Changing an antibody Fv against an HMA domain-containing protein

The target is an HMA domain-containing protein from Lactobacillaceae, or possibly one domain of it: MVKVTMTLGQLSCPSCLTKIQKVIEKQTGVTDVQTLFNAGKLKTVIDQEKIQAKDLAHIIEQLGYTVEKITIKEQ

The starting Fv, with its heavy and light chains each numbered sequentially, is: VH: EVQLQESGPSLVKPSQTLSLTCSVTGDSISSFSWSWIRKFPGNKLEYMGYIDDEGETDYHPSLKSRISITRDTSKNQYYLQLNSVTTEDTATYYCARLNLAYWGQGTSVTVSS VL: DIVLTQSPATLSVTPGDSVSLSCRASQSIDALLHWYQQKSHESPRLLIKYADELESGIPSRFSGSGSGTDFTLSINSVETEDFGMYFCQQVYDDPWTFGGGTKLEIK

Backbone model:
């Protein structure tokens, strides 16, 4: 399990983060999803056996948002 | 369409401060994070740092004591200052959006007496 | 800092050849590696994100593969506009670092 922080661009509204959070929460291997509107970040814990950070970035970009940076921390 | 353009001096003397401007069109700079990258003679690229959509900065550790990245949202511009330059700072300097999909054209800077 | 080693340093080919460029990381970076092309007097152009995802507008003759420490950029049937420098970049850990580049040149 690793902690993933995604820095997002072009967030203009709190409901944008709510949409992103709901889609990310549904992914297998994803837990503890937190969105930080003021910092423009999404934080989560992933099981790398089930899903990779780049897959989450792809999903966010398909929703029309920019992933600017991915930070991964080992637990 | 996002476009970035670097401007500033092409020649700087050792011990002086290098100051560059990046002018951005097509996006508001307050909506994204923005980077400076440089390419040394010999094709070595170095990521220098960025300024985020709230004006907070993150710098390459080797440059942290002498780099400053700032912005002016009313002009849609952001800036690089590099203090106490030496000939080792001779490079082509690029501005780019943080995700590195959009780059400026680059500006060549020589540090020489 | 994570070191990226690109090989070969120079690759001389005839248009129509298929080629592979190597990038090796000093530690695992998962798939968090990008590929760029830089032609003479131009800025870098993003080709491949996250090891294998082709950037919008990039020709399909470009592809990427790899994970962990070994990464490959492949060009199927090199065209004359493909000659130039190719760089890999890791986006796994700070500071972000680039490889030393591979020059693709006409034989």
């Amino acid at each position: 399990m690793v902690k993933v922080t995604m820095t997002l661009g072009q967030l203009s509204c709190p409901s944008c983060l709510t949409k992103i959070q709901k889609v990310i929460e549904k992914q297998t291997g994803v837990t503890d999803v937190q969105t930080l509107f003021n910092a423009g970040k999404l934080k989560t814990v992933i099981d790398q056996e089930k899903i990779q950070a780049k897959d989450l970035a792809h999903i966010i970009e398909q929703l029309g948002y920019t992933v600017e940076k991915i930070t991964i921390k080992e637990q | 369409e996002v476009q970035l353009q670097e401007s500033g001096p092409s020649l700087v003397k050792p011990s002086q401060t290098l100051s560059l401007t990046c002018s951005v069109t097509g996006d508001s700079i307050s909506s994204f994070s923005w980077s400076w990258i440089r390419k040394f003679p010999g094709n070595k690229l170095e990521y220098m740092g960025y300024i985020d959509d709230e004006g907070e900065t993150d710098y390459h550790p080797s440059l942290k004591s002498r780099i400053s990245i700032t912005r002016d949202t009313s002009k849609n511009q952001y800036y690089l200052q590099l203090n106490s330059v030496t000939t080792e700072d001779t490079a082509t300097y690029y501005c780019a959006r943080l995700n590195l999909a959009y780059w400026g054209q680059g500006t060549s800077v020589t540090v020489s007496s | 800092d994570i070191v990226l080693t690109q090989s070969p340093a120079t690759l001389s080919v005839t248009p129509g050849d298929s080629v592979s460029l190597s990038c090796r990381a000093s530690q695992s970076i998962d798939a968090l590696l990008h590929w760029y092309q830089q032609k003479s007097h131009e800025s870098p152009r993003l080709l491949i994100k996250y090891a294998d995802e082709l950037e919008s507008g990039i020709p399909s003759r470009f592809s990427g593969s790899g994970s962990g420490t070994d990464f490959t950029l492949s060009i199927n049937s090199v065209e004359t506009e493909d000659f130039g420098m190719y760089f890999c970049q890791q986006v796994y850990d700070d500071p972000w670092t680039f490889g030393g580049g591979t020059k693709l040149e006409i034989k």

All structures and all shifts in binding described here are computed predictions, and none has been checked by measurement.

Candidate 1. The changes are heavy R97→K + light Y92→L, and together they are predicted to weaken binding greatly. In the parent sequence, meaning the best design so far, heavy R97 of CDR-H3 grazes target T66 and E68, while light Y92 of CDR-L3 rests against target I72. Lysine keeps the charge and leucine offers a hydrophobic surface, but neither reproduces the flat group it replaces. The candidate has no reliable pose, and the loss cannot be assigned to either change.

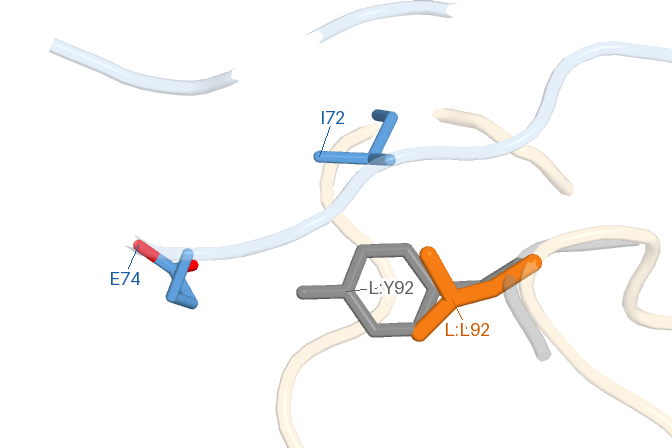
Light Y92→L is overlaid on the parent's pose near target I72 and E74, with the old side chain gray, the new one orange and target residues blue. Only one of the repeated predictions is pictured each time, with dashes for its possible hydrogen bonds; some don't hold up in repeat predictions, and the text doesn't count them.

Candidate 2. With light V91→T, the Fv is far less likely to bind, by the model. This CDR-L3 position makes only marginal contact with target I70, before and after. Threonine has nearly the shape of valine, with a hydroxyl in place of one methyl group. The contacts do not explain so large an effect, and the parent keeps its valine.

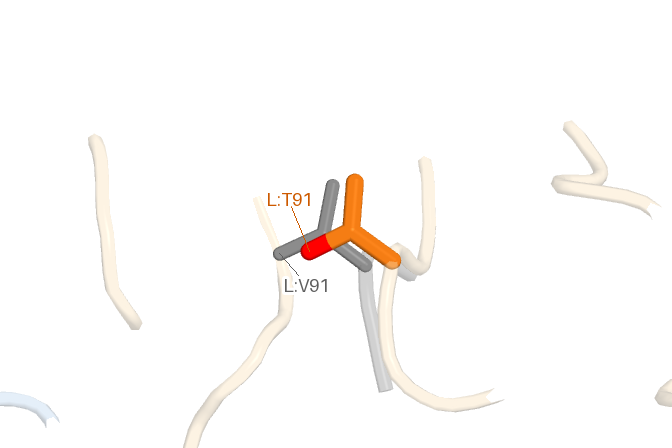
Light V91→T is shown with no target residue near enough to be drawn.

Candidate 3. Heavy F32→S + heavy R97→H is predicted to be severely damaging. Heavy F32, in CDR-H1, lies across target G9, Q10, T66 and E68, a patch formed mostly by strands. Serine is too small to cover that surface, and histidine at heavy 97 gives up arginine's reach and most of its charge beside target E68. Losing the phenyl ring is a plausible cause, but the changes are not separated and no dependable pose emerges. Both are discarded.

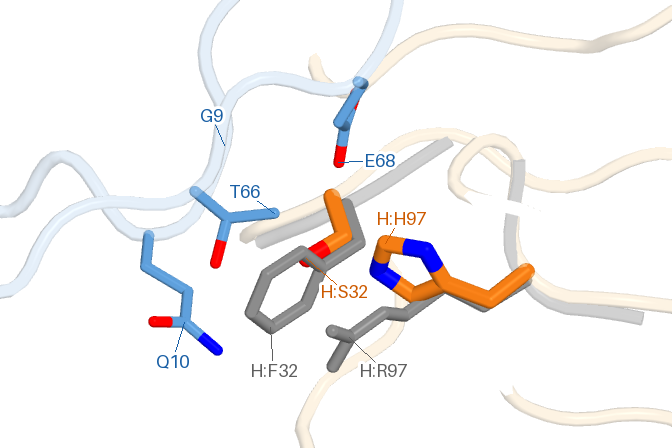
Heavy F32→S + heavy R97→H is shown with target G9, Q10, T66 and E68.

Candidate 4. The pair heavy L98→R + light D94→N is predicted to impair binding. In the parent, heavy L98 of CDR-H3 presses against target E68, and light D94 of CDR-L3 forms a salt bridge with target K69. An arginine might be expected to pair with that glutamate, but the Fv settles in a different pose. There heavy R98 hydrogen-bonds to the backbone of target T35, and the uncharged light N94 lies against target P14. A charge placed near a possible partner need not find it, and the parent stands.

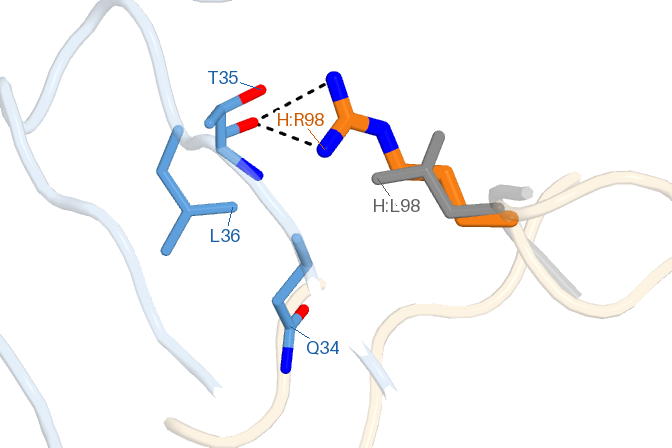
Heavy L98→R is shown near target Q34, T35 and L36, with the parent overlaid on the candidate's pose.

Candidate 5. Heavy F32→H, made alone, is predicted to weaken binding. The histidine ring still lies on target G9, Q10 and E68, and it adds a hydrogen bond to E68, but the contact with target T66 disappears. The new bond apparently does not repay the loss of a larger, less polar ring, perhaps because polar groups must shed water to enter an interface. Phenylalanine stays.

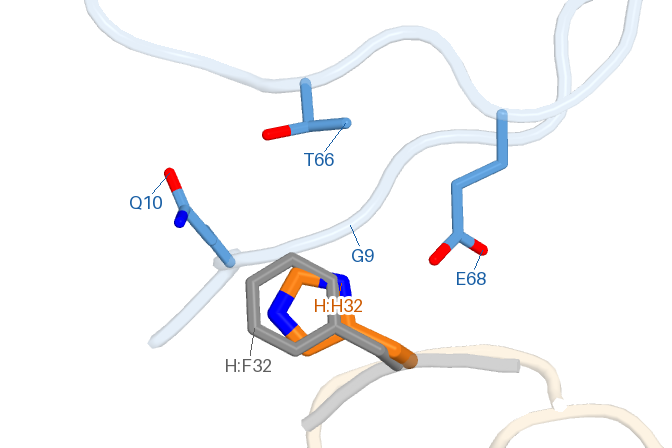
Heavy F32→H is shown with target G9, Q10, T66 and E68.

Candidate 6. Heavy F32→H + light A31→D leaves the Fv much less likely to bind, by the model. No reliable pose is found, whereas the histidine alone retains one, so the further loss points to the aspartate, at least in this combination. Light A31, in CDR-L1, sits against K54 on a target helix. An acid might seem to suit a lysine, but light D52 already pairs with it and light D30 is next door. The site may have little room for more bulk or negative charge, and neither change is kept.

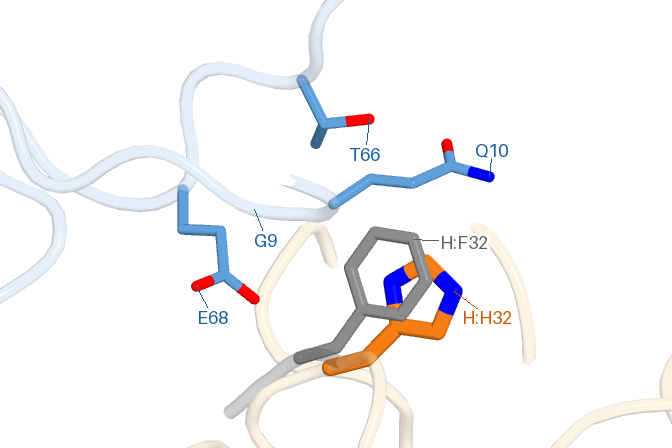
Heavy F32→H is overlaid on the parent's pose beside target G9, Q10, T66 and E68.

Candidate 7. For heavy S31→Y + light L32→S, the prediction is a large impairment of binding. Heavy S31 of CDR-H1 makes a backbone-to-backbone hydrogen bond with Q10 in a target loop, and light L32 of CDR-L1 lies on target I70. Tyrosine adds bulk where the main chains come close, while serine removes a hydrophobic partner for the isoleucine. Either could account for the lack of a trustworthy pose. The parent is unchanged.

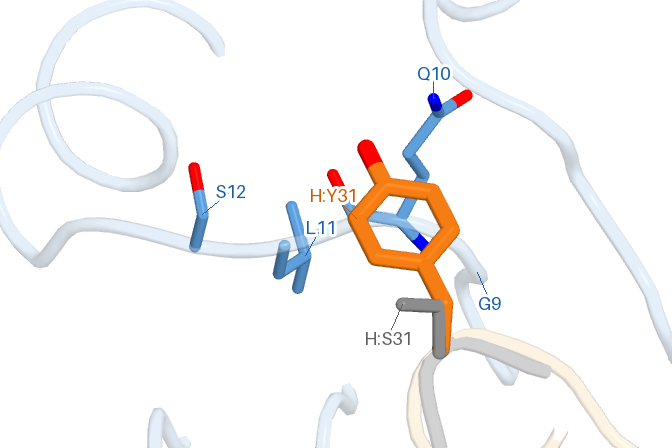
Heavy S31→Y is overlaid on the parent's pose near target G9, Q10, L11 and S12.

Candidate 8. Heavy Y50→E is predicted to be highly damaging. The parent's tyrosine, in CDR-H2, only brushes target K69. Glutamate could in principle form a salt bridge there, yet the candidate cannot be placed on the target with confidence. So faint a contact does not explain the result, although the ring may help support the neighbouring binder loops. The tyrosine is retained.

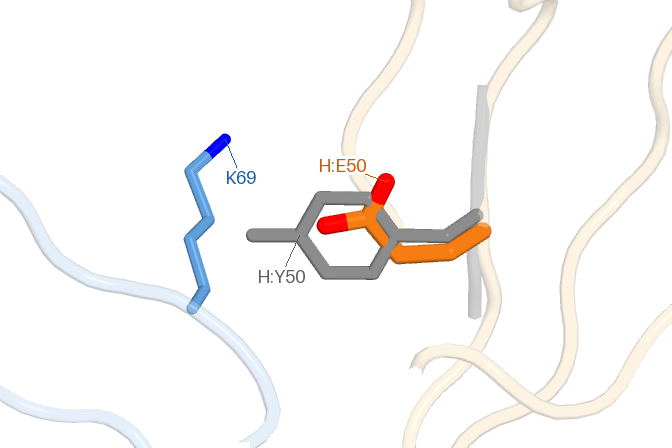
Heavy Y50→E is overlaid on the parent's pose beside target K69.

Candidate 9. The single change light L32→W is predicted to weaken binding sharply. Leucine meets I70 on a target strand, one aliphatic side chain against another. Tryptophan is also hydrophobic, but it is much larger and more rigid, and with it no dependable pose is found. Taken with the serine in candidate 7, where a second change clouds the reading, this suggests a space suited to a medium-sized side chain. Leucine remains.

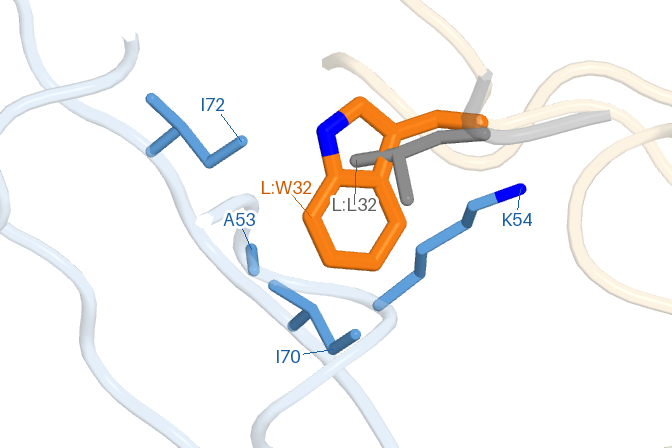
Light L32→W is overlaid on the parent's pose among target A53, K54, I70 and I72.

Candidate 10. Heavy S31→M makes the Fv far less likely to bind, by the model. The parent's hydrogen bond to target Q10 uses only backbone atoms, so in principle methionine could make it too. Nevertheless the pose becomes uncertain, as it does in the candidate carrying tyrosine here. A small side chain may be what allows the two main chains to approach, and serine is kept.

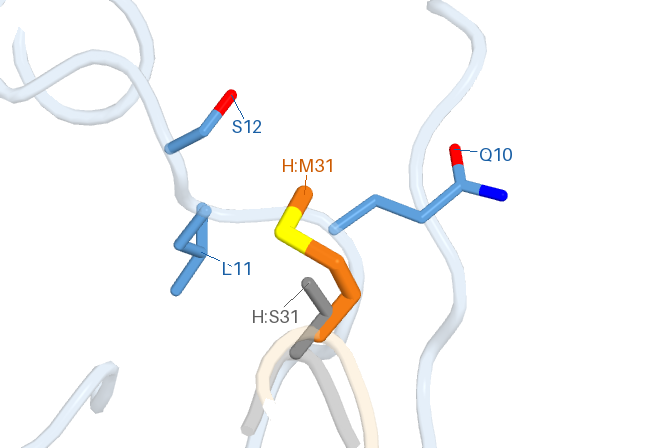
Heavy S31→M is shown with target Q10, L11 and S12.

Candidate 11. Heavy D53→I + light V91→T is predicted to improve binding. Heavy D53, in CDR-H2, has no consistent contact with the target, whereas isoleucine rests on A39 of a target helix. Elsewhere, heavy N99 comes to lie against target E68, while light T91 remains at the fringe of target I70. This candidate differs from candidate 2 only at heavy 53, so the gain is reasonably traced to isoleucine, which probably suits alanine's methyl group better than a charged side chain does. Whether threonine helps in this setting is unknown. Both changes pass into the new parent sequence.

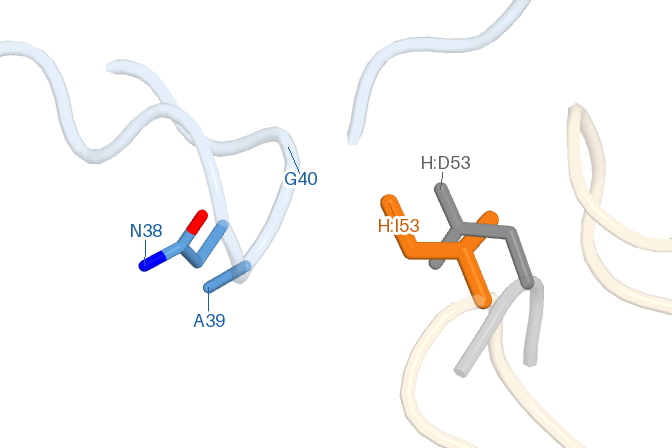
Heavy D53→I is shown with target N38, A39 and G40.

Candidate 12. Light A31→L is predicted to impair binding. Leucine keeps the contact with target K54 and extends to target Q52, and light D30 now touches target I72. However, light Y50 loses its contact with target A57. The extra bulk may shift the light chain against the helix, which would agree with the result for aspartate at this position. Alanine stays in the parent.

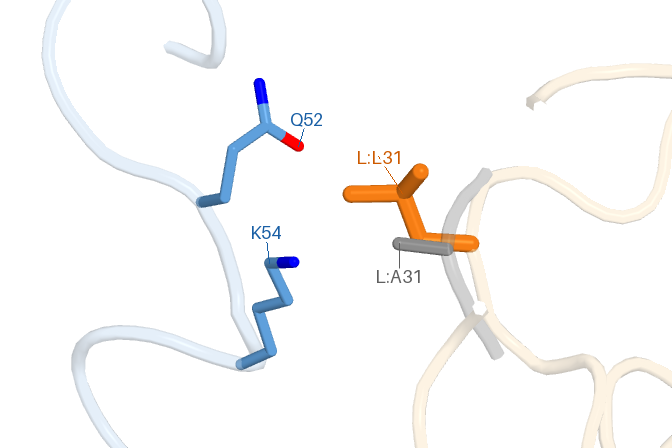
Light A31→L is shown with target Q52 and K54.

Candidate 13. Light E53→R is predicted to strengthen binding. The parent's glutamate, in CDR-L2, sits close to target E61, an acid facing an acid. Arginine removes that pairing, forms a salt bridge with target D55 and lies against target H58, so its length and positive charge appear well matched to this helix. The predicted gain comes even though light Y50 no longer touches target A57 and light D94 loses its salt bridge with target K69. The loss at A57 is therefore unlikely to explain candidate 12 by itself. This candidate becomes the parent sequence.

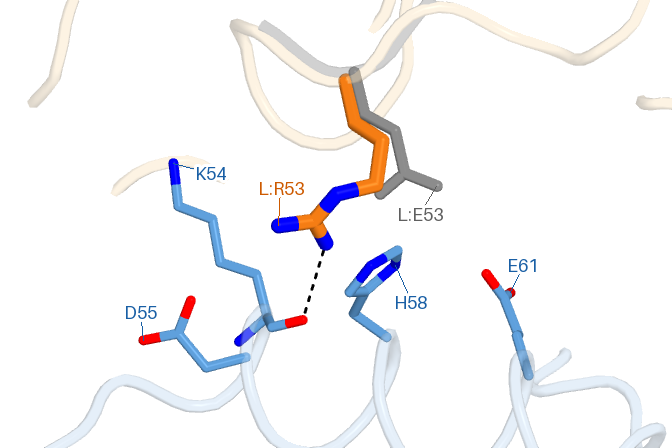
Light E53→R is shown with target K54, D55, H58 and E61.

Candidate 14. With heavy L98→Y, the Fv is less likely to bind, by the model. Tyrosine reaches target K69 as well as E68, and the salt bridge from light D94 to target K69 returns. In exchange, heavy Y50 loses a hydrogen bond that it makes to target K69 in the current parent, and heavy I53 leaves target A39. A larger residue in CDR-H3 seems to gain local contact at the expense of CDR-H2, and leucine is retained.

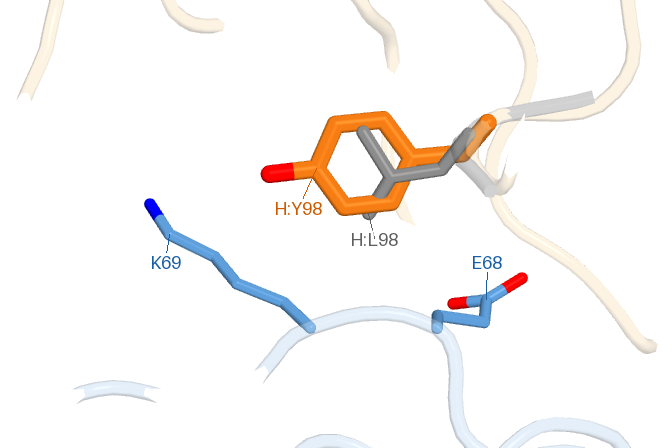
Heavy L98→Y is shown with target E68 and K69.

Candidate 15. Light D30→S is predicted to be tolerated, leaving binding about the same. The aspartate, in CDR-L1, hydrogen-bonds to Q48 in a target loop, while serine gives up that bond and only skims target Q52 and I72. The bond presumably contributes little, as is common where water can take a partner's place. With no gain on offer, the parent keeps its aspartate.

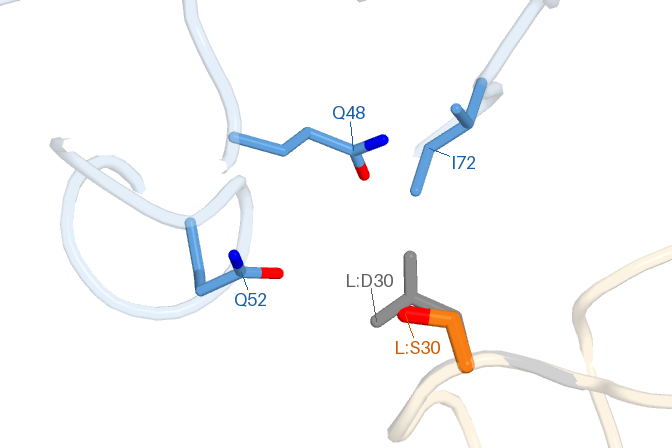
Light D30→S is shown with target Q48, Q52 and I72.

The best design is candidate 13, which carries heavy D53→I + light E53→R + light V91→T. It has a confidently modelled interface and is predicted to bind far more strongly than the starting Fv.

Its sequence is: VH: EVQLQESGPSLVKPSQTLSLTCSVTGDSISSFSWSWIRKFPGNKLEYMGYIDIEGETDYHPSLKSRISITRDTSKNQYYLQLNSVTTEDTATYYCARLNLAYWGQGTSVTVSS VL: DIVLTQSPATLSVTPGDSVSLSCRASQSIDALLHWYQQKSHESPRLLIKYADRLESGIPSRFSGSGSGTDFTLSINSVETEDFGMYFCQQTYDDPWTFGGGTKLEIK

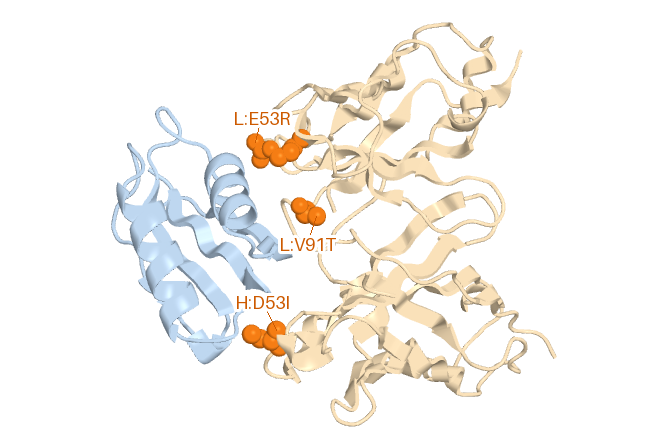
The whole final complex is shown with the target pale blue, the binder pale orange and the side chains that differ from the start as orange spheres.

On the heavy chain, the predictions favor a nonpolar aromatic ring at 32 to cover target G9, Q10, T66 and E68, and a small residue at 31 beside the backbone bond to target Q10. Target E68 is held by hydrogen bonds from heavy S33 and by packing from heavy L98 and N99, with leucine preferred to a longer or bulkier residue. Target K69 meets the hydroxyl of heavy Y50 and the ring of light W96. Target A39 appears to suit a hydrophobic partner such as heavy I53.

On the light chain, the predictions favor charges that complement the target helix: R53 against target D55 and H58, K49 against target E61, and D52 against target K54. Light Y50 also lies on target K54 and I70, though of these four binder positions only 53 is varied. Light 31 is best kept small and light 32 a medium-sized aliphatic residue, while light 30 accepts either aspartate or serine.

The predictions argue against an acid near target E61, added bulk at heavy 31, heavy 98, light 31 or light 32, and polar replacements for heavy F32. They also counsel care with residues that hardly touch the target, such as heavy Y50 and light V91 in the starting Fv, where a single change can carry a large predicted cost.